# Fitting a nanobody to the helices of a DUF4760 protein

The chemical problem at this site was one of mixed character. The target, a bacterial DUF4760 domain-containing protein, presented helices rich in isoleucine, leucine and aromatic rings, interspersed with lysine, arginine, histidine and glutamine. A binder had to cover the greasy side chains while leaving the polar ones either a partner or access to water.

The target sequence, possibly a single domain of the protein, was: MTLENVASTLALLGIGGLLGTYFRILWERKNSALLQKQEFKEVRYKCVIILLLAYLDFEKSKTHLHRQGRENINTLQDLEDELLTEWNNMILFASEEVLFAMKQFLKNPSYEKFIHIAINMRKDLWGGSISLKSILKMNTD

The starting binder was this nanobody: EVQLVESGGGLVQAGGSLRLSCVASGIKFDDSILAWYRQPPGNERDWVATIAGDFTAYADSVKGRFTVSRDNAKNTLYLQMNSLEPEDTATYYCWDLFNDIWGQGTLVTVSS

Backbone model:
């Protein structure tokens, strides 16, 4: 019993060591790929948020857009066309909730809908949640 | 660890001005999307202003009176409040959208 327990423990440590190394490598590869996807999404989402904020106050934002190299955006329609292009590109990676929220914003823009987009972007990036009722109620009053 | 700390609140007469600060630590401030919210006594939090890069948006109630800005070298978000009214009395919070982090708030009281 003691010798068999020692042998079982050594086998478990050996198998556990190989399995532990195997699962650590899989975990690191999965996490590396997930981190790259999240970094890509975060950069894209932050760019989209800038365009959405610019849409909400276009005349103030136009000069800033030009300074960022978007000199082709001279009217609100140009900005809307840019946002539609971004929406189409986002089909490749964005969650359905983000895509839907952006479509609702483009129909009838408002800060409340901008926040709804941002909340869904955060959920897509990190899975955590803010109380949507709390945030939306703060904005709708 | 991500932290936001507001300061600059106090008592001010109607028509006066006040500048709030929000110092951030533990975040990549240059890329942050930051907002000011306020909670009037006995009421829910109301949005005030949002900033991302150089782009800003304001609630209608504060447009033309309030200016949000940032100093990336100091990791600090500012709210310049001018032409203050008693209805601006509230606890003001800064919020980091992507980290979902709130500061503790700073009380602004505007007397008539």
């Amino acid at each position: 019993m003691t010798l068999e327990n020692v042998a079982s423990t050594l086998a478990l440590l050996g198998i556990g060591g190989l399995l532990g190394t195997y699962f650590r490598i899989l975990w690191e590869r999965k996490n590396s790929a997930l981190l790259q996807k999240q970094e890509f999404k975060e950069v894209r989402y932050k760019c989209v948020i800038i365009l959405l904020l610019a849409y909400l106050d276009f005349e103030k934002s136009k000069t800033h857009l030009h300074r960022q190299g978007r000199e082709n955006i001279n009217t609100l329609q140009d900005l809307e066309d840019e946002l539609l292009t971004e929406w189409n590109n986002m089909i490749l990676f964005a969650s359905e909730e983000v895509l839907f929220a952006m479509k609702q914003f483009l129909k009838n823009p408002s800060y409340e809908k901008f926040i709804h987009i941002a909340i869904n972007m955060r959920k897509d990036l990190w899975g955590g949640s803010i109380s949507l009722k709390s945030i939306l109620k703060m904005n709708t009053d | 660890e991500v932290q936001l700390v507001e300061s600059g609140g106090g008592l001010v007469q109607a028509g006066g001005s006040l500048r709030l600060s929000c110092v951030a630590s533990g975040i990549k401030f240059d890329d942050s999307i930051l907002a000011w919210y306020r909670q009037p006594p006995g009421n829910e939090r109301d949005w005030v202003a949002t900033i991302a890069g150089d782009f800003t948006a304001y609630a209608d109630s504060v447009k033309g009176r309030f200016t949000v800005s940032r100093d990336n070298a100091k990791n600090t978000l500012y709210l310049q409040m001018n032409s203050l009214e008693p209805e601006d009395t509230a606890t003001y919070y800064c919020w980091d959208l992507f980290n979902d982090i709130w500061g503790q708030g700073t009380l602004v009281t505007v007397s008539s």

All structures and binding changes here came from computed predictions of each variant's interface, not from measurement. Residues were numbered sequentially along each chain, without an antibody numbering scheme. Each variant was built on the best design so far, which I'll call the parent.

## N99W

Binder N99, in CDR3, only grazed target R122, and the edit made it a tryptophan. With N99W, affinity for the target was predicted to decrease. The variant could not be placed reliably on the target, so no contacts explained the loss. Perhaps the large ring disturbed the loop's shape.

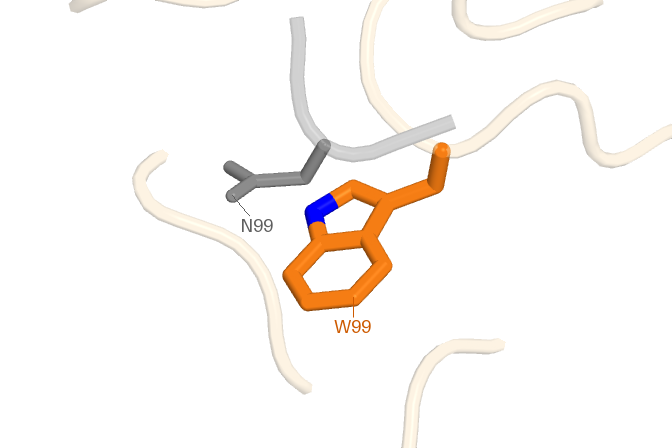
N99W is shown with the old side chain gray and the new one orange; target residues, blue in close-ups, are here too distant to be drawn. The close-ups each come from a single predicted structure, whose polar contacts are dashed; only those that persist from model to model count as bonds in the text.

## D54Q

In CDR2, binder D54 rested against target H64. For the binder carrying D54Q, predicted association was on par with the parent, which was kept. Glutamine lay against the same histidine, suggesting that this contact did not need a negative charge.

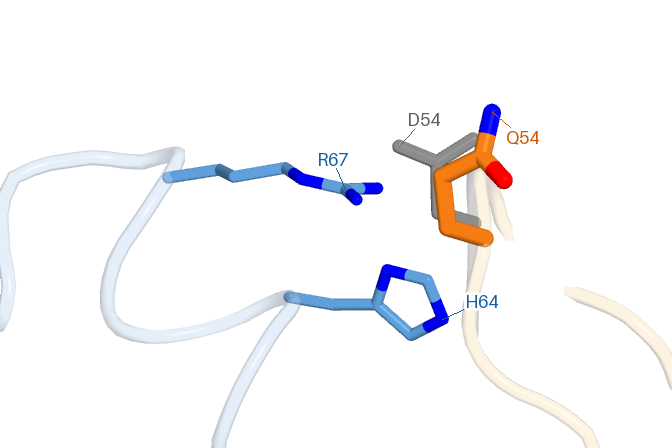
D54Q is shown with target H64 and R67.

## L97Y and D100H

Two CDR3 edits came together. Binder L97 had touched target A118, and binder D100 had touched target R122 and I130. The prediction classed the pair as strongly affinity-reducing, and no dependable binding geometry emerged. Tyrosine may have been too bulky, or histidine a poor neighbor for arginine, but the effects could not be separated.

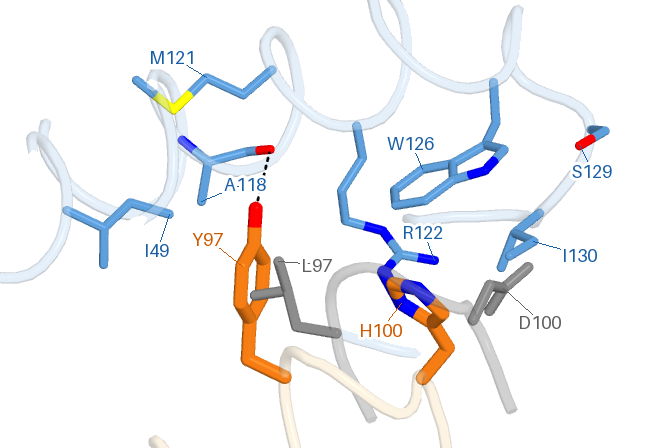
L97Y and D100H are shown with target residues including A118, R122 and I130.

## F55W

Binder F55, in CDR2, nestled among target I50, A54, S61, H64, L65 and Q68. In the F55W variant, modelled recognition of the target was far poorer than in the parent, and the binder's placement became uncertain. The likely lesson was about size: a pocket that suits phenylalanine need not have room for tryptophan's second ring.

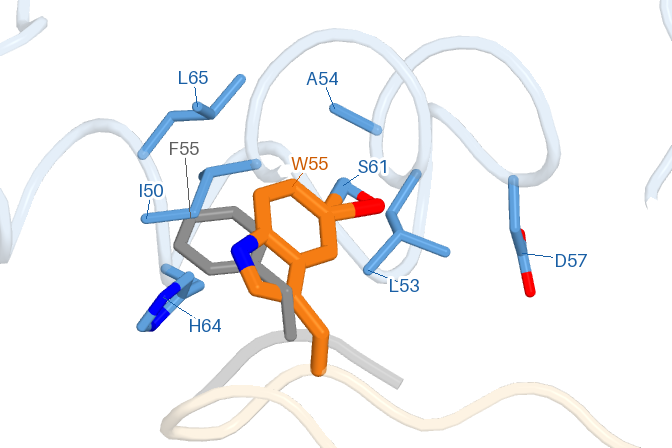
F55W is shown among target residues including I50, A54, H64 and L65.

## D31N and F98M

Binder D31, in CDR1, brushed target K46. Binder F98, in CDR3, lay against target K46, I49, L125 and W126, with a backbone hydrogen bond to R122. Together, D31N and F98M were a probable impairment to predicted binding. No trustworthy complex remained to show whether the lost charge, the lost ring or both were responsible.

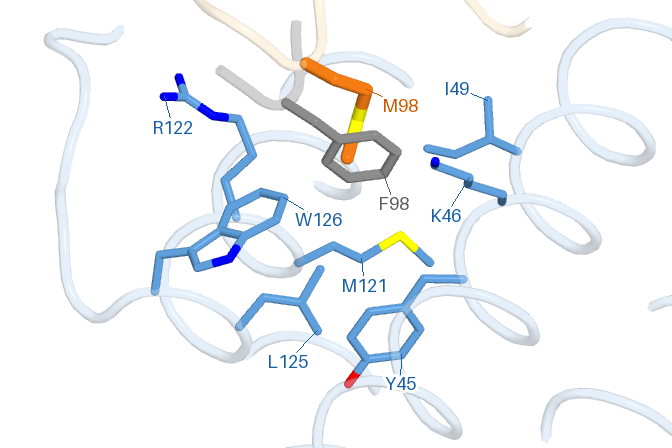
F98M is shown with target residues including K46, I49, R122 and W126.

## D31N and L97E

Here D31N, at the binder's glancing contact with target K46, accompanied L97E, which replaced the leucine against target A118. With these edits, affinity was expected to fall sharply. The binder found no convincing position. Burying glutamate on a nonpolar surface is costly and was a plausible cause, though neither edit was tried alone.

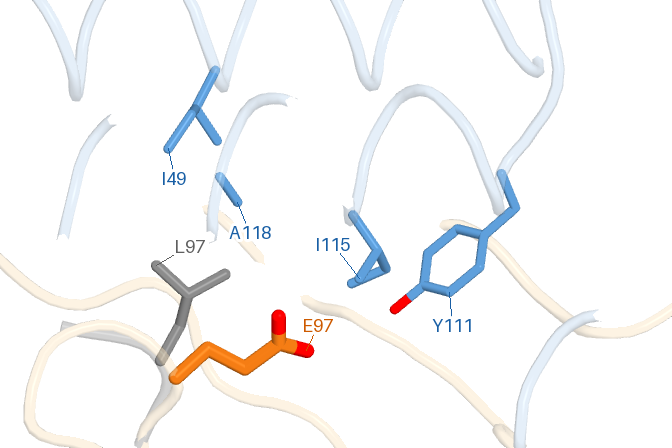
L97E is laid onto the earlier design's pose, with target I49, Y111, I115 and A118.

## D54E and A57V

Both edits fell in CDR2, where binder D54 leaned on target H64 and binder A57 scarcely reached target L53. For the binder carrying D54E and A57V, predicted association was favored over the parent, and this variant became the new parent.

The longer glutamate kept the contact with target H64, hydrogen-bonded to it and formed a salt bridge with R67. Valine settled against target L53 and L56. Added reach at either position could have explained the gain.

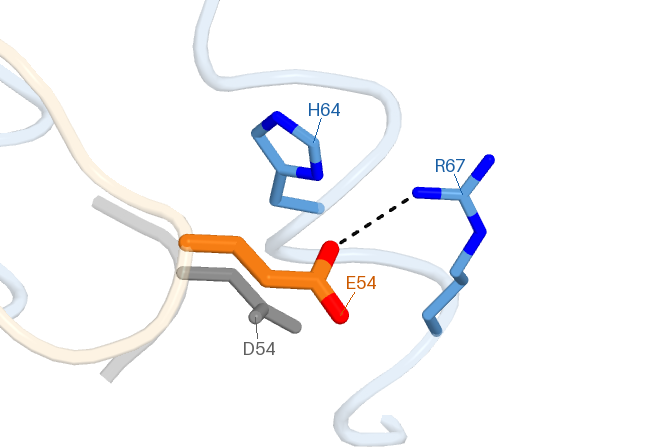
D54E is shown with target H64 and R67.

## E54K

This edit reversed the charge of binder E54, the partner of target H64 and R67. The prediction classed E54K as roughly affinity-neutral, and glutamate stayed. Lysine still touched the histidine, but made neither the hydrogen bond nor the salt bridge. Those bonds therefore seemed dispensable, which hinted, without proving it, that valine had mattered more in the preceding pair.

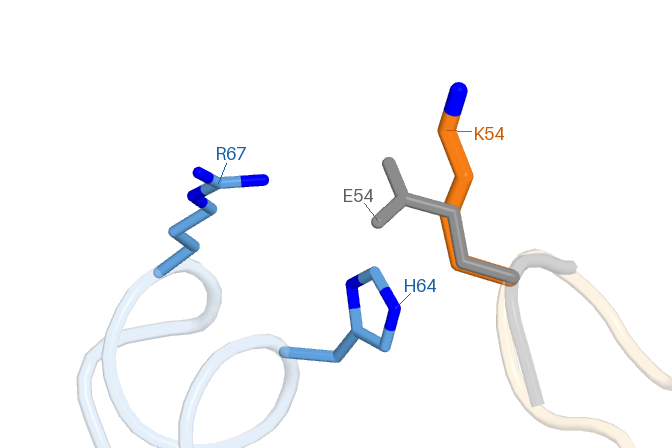
E54K is shown beside target H64 and R67.

## G53E

Binder G53, also in CDR2, had no consistent contact with the target. In the G53E variant, predicted recognition was greatly improved over the parent, and the edit was carried forward.

Glutamate lay against target I50 and hydrogen-bonded to Q68. It probably suited this mixed surface because it offered both a short hydrocarbon stem and a polar tip. Replacing glycine may also have steadied the loop.

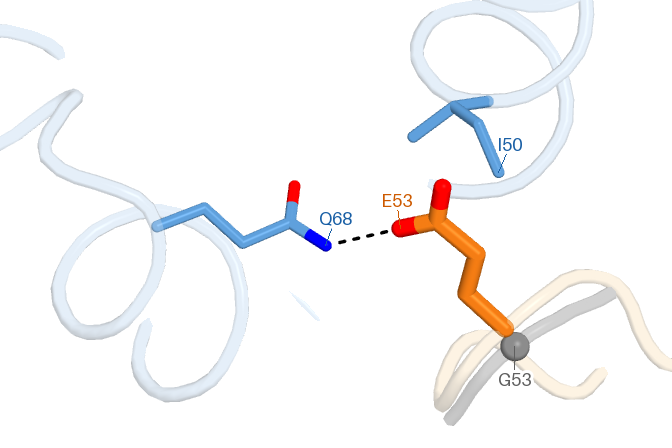
G53E is shown with target I50 and Q68.

## D31Y

Binder D31 still only skimmed target K46 when it was changed to tyrosine. D31Y came out as a probable impairment to computed binding. The ring made no closer contact with the lysine, so the contacts alone did not explain the result. A longer-range attraction between opposite charges may have been lost.

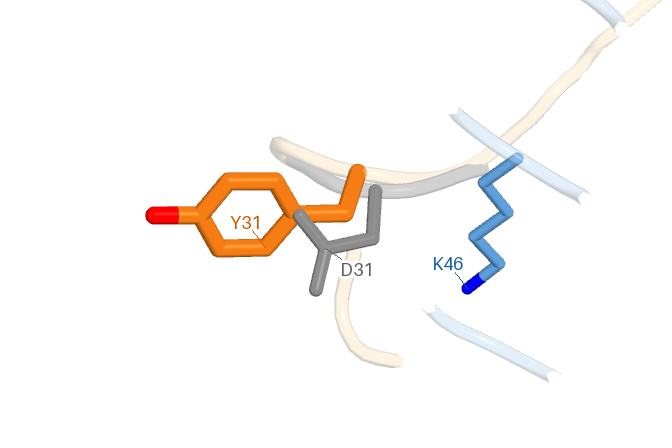
D31Y is shown beside target K46.

## T50W and V57F

In CDR2, binder T50 touched target L53 and Y111 and hydrogen-bonded to the latter, while binder V57 touched target L53 and L56. With both enlarged to aromatics, affinity was predicted to drop steeply. No reliable arrangement of the complex was found. Crowding around target L53 was one possible cause, and loss of threonine's hydrogen bond another.

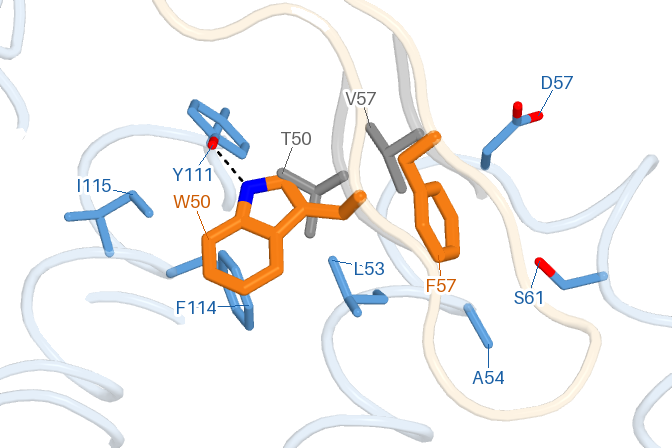
T50W and V57F are shown with target residues including L53, Y111 and F114.

## A52F

Binder A52, in CDR2, made only faint contact with target I50 and L53. For the binder carrying A52F, modelled association was favored over the parent, and this variant took its place.

The ring spread across target K46, I49, I50 and L53, apparently filling space that alanine had left empty. Its neighbors adjusted too. Binder D31 gained a salt bridge to target K46, binder F55 reached target L53, and binder V57 reached target Y111. In exchange, binder T50, W95 and L97 lost contact with target L53, I115 and F114, respectively.

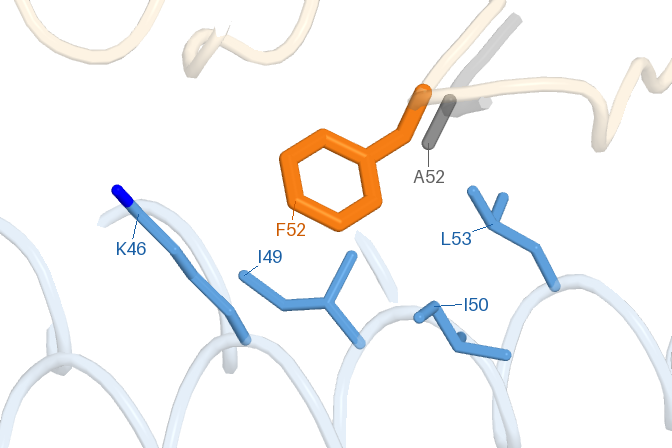
A52F is shown with target K46, I49, I50 and L53.

## I33P

Binder I33, in CDR1, sat against target I49. The prediction classed I33P as about affinity-neutral, so the parent stood. Proline kept that contact, which may have been enough. CDR3 traded contacts: binder F98, for example, gained one with target K46 but lost its backbone hydrogen bond to R122.

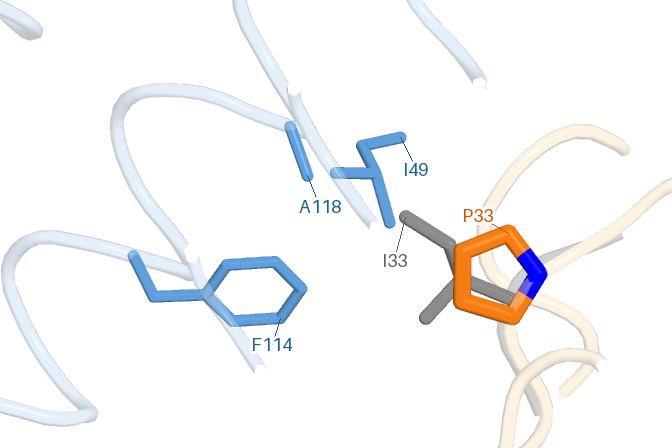
I33P is shown with target I49, F114 and A118.

## I33V

This edit trimmed one carbon from the same binder isoleucine against target I49. In the I33V variant, predicted recognition was about equal to that of the parent, which was retained. Valine still reached target I49. Among other shifts, the salt bridge from binder D31 to target K46 disappeared, suggesting that it was not essential.

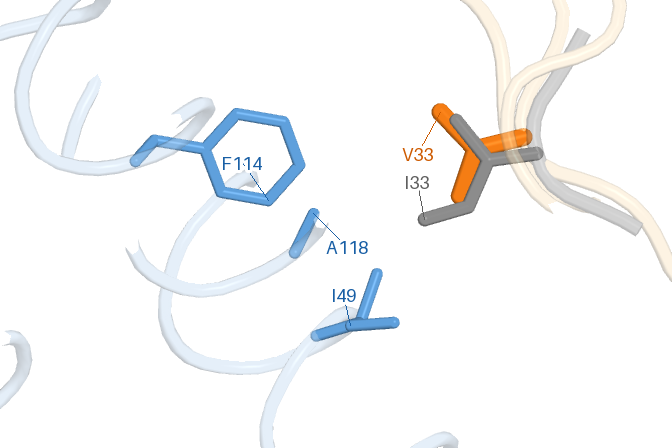
I33V is shown near target I49, F114 and A118.

## I33L

Leucine moved the branch point of binder I33, the neighbor of target I49. For predicted binding, I33L was a probable wash, and it was not kept. The side chain now met target F114 instead. Binder W95 and L97 picked up target I115, while binder E53 slipped off target I50, so gains and losses may have cancelled.

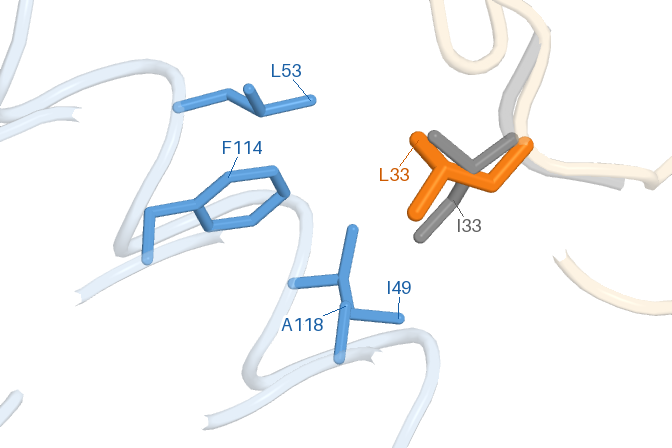
I33L is shown with target I49, L53, F114 and A118.

## I33L and T56R

I33L, at the contact with target I49, was now joined by T56R in CDR2, where binder T56 had hydrogen-bonded to target K60. With both edits, affinity was expected to stay put, and the parent was unchanged. Leucine again met target F114, while arginine lost the hydrogen bond and only brushed target D57 and H64. That bond apparently contributed little, or its loss was offset.

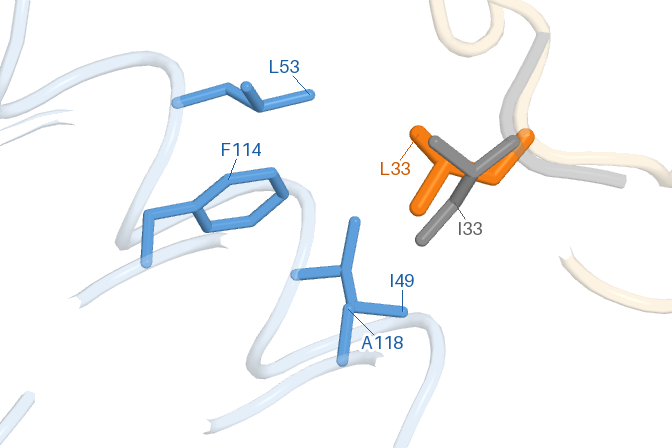
I33L is shown among target I49, L53, F114 and A118.

## F52L and F98I

These edits removed two aromatic rings. Binder F52 had covered target K46, I49, I50 and L53, and binder F98 had touched target I49 and W126, with a backbone hydrogen bond to R122. The prediction classed the pair as affinity-reducing.

Leucine reached only target L53, and isoleucine kept target W126 and the backbone bond but lost I49. Thinner hydrophobic coverage probably outweighed a new salt bridge from binder E53 to target K46, although each edit's share was unknown.

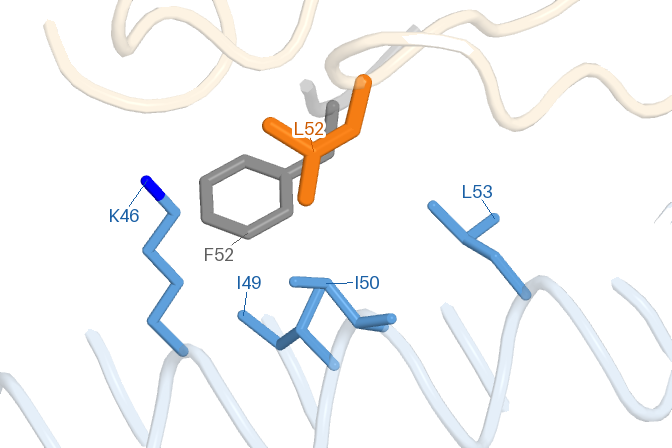
F52L is shown with target K46, I49, I50 and L53.

## T56L and F98Y

T56L replaced the binder's hydrogen-bond partner for target K60, and F98Y added a hydroxyl to the ring against target I49 and W126. For the binder carrying both, predicted association was disfavored relative to the parent.

Leucine only grazed target D57. Tyrosine kept target W126 and the backbone bond to R122 but lost I49, and binder E53 lost target I50. Since earlier variants had tolerated losing the K60 bond or that I50 contact, suspicion fell on tyrosine, though no variant isolated it.

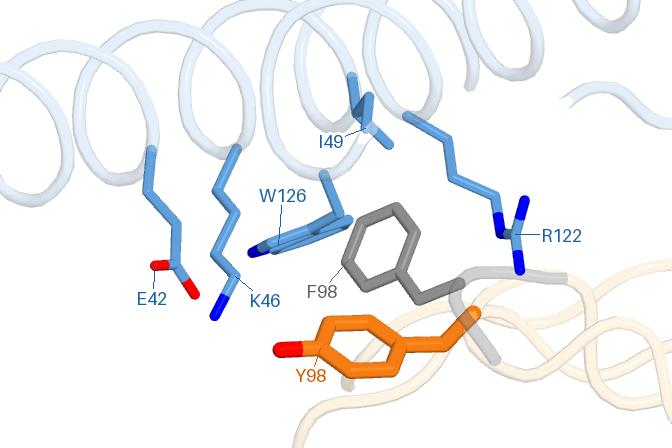
F98Y is shown with target E42, K46, I49, R122 and W126.

## A52F, G53E, D54E and A57V together

The best design overall carried these four edits, all in CDR2. It was predicted to bind far better than the starting nanobody, and its interface was modelled with confidence.

Its sequence was: EVQLVESGGGLVQAGGSLRLSCVASGIKFDDSILAWYRQPPGNERDWVATIFEEFTVYADSVKGRFTVSRDNAKNTLYLQMNSLEPEDTATYYCWDLFNDIWGQGTLVTVSS

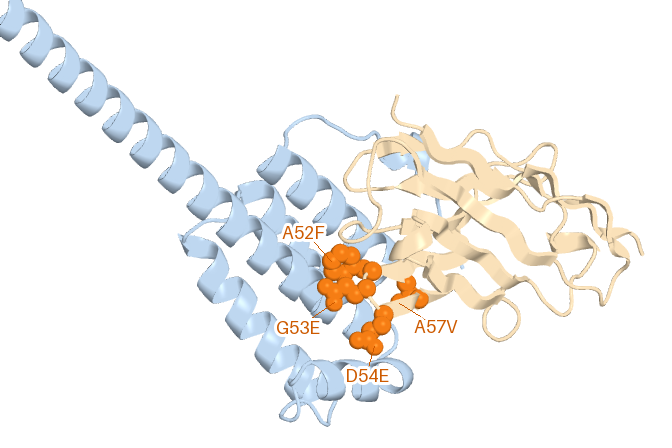
The whole final complex is shown with the target pale blue, the binder pale orange and the side chains that differ from the start as orange spheres.

So what did this target want? The predictions favored phenylalanine at binder positions 52 and 55, covering the hydrophobic stretch from target I49 to A54, and glutamate at 53, spanning target I50 and Q68. They favored a design with modest side chains nearby: binder V57 against target L53, and binder T50 joining framework W47 in hydrogen bonds to target Y111. In CDR3 they favored keeping binder L97 against target A118 and binder F98 against target I49 and W126, though that evidence came from paired edits.

Binder position 33 accepted several aliphatic side chains, and position 54 accepted either charge. The edits to avoid were tryptophan at 55 or 99, tyrosine in place of D31 and, less certainly, aromatics at 50 and 57 or added bulk or charge at 97. Overall, the predictions favored larger side chains where CDR2 had left space unfilled, and disfavored extra bulk where it already fitted closely.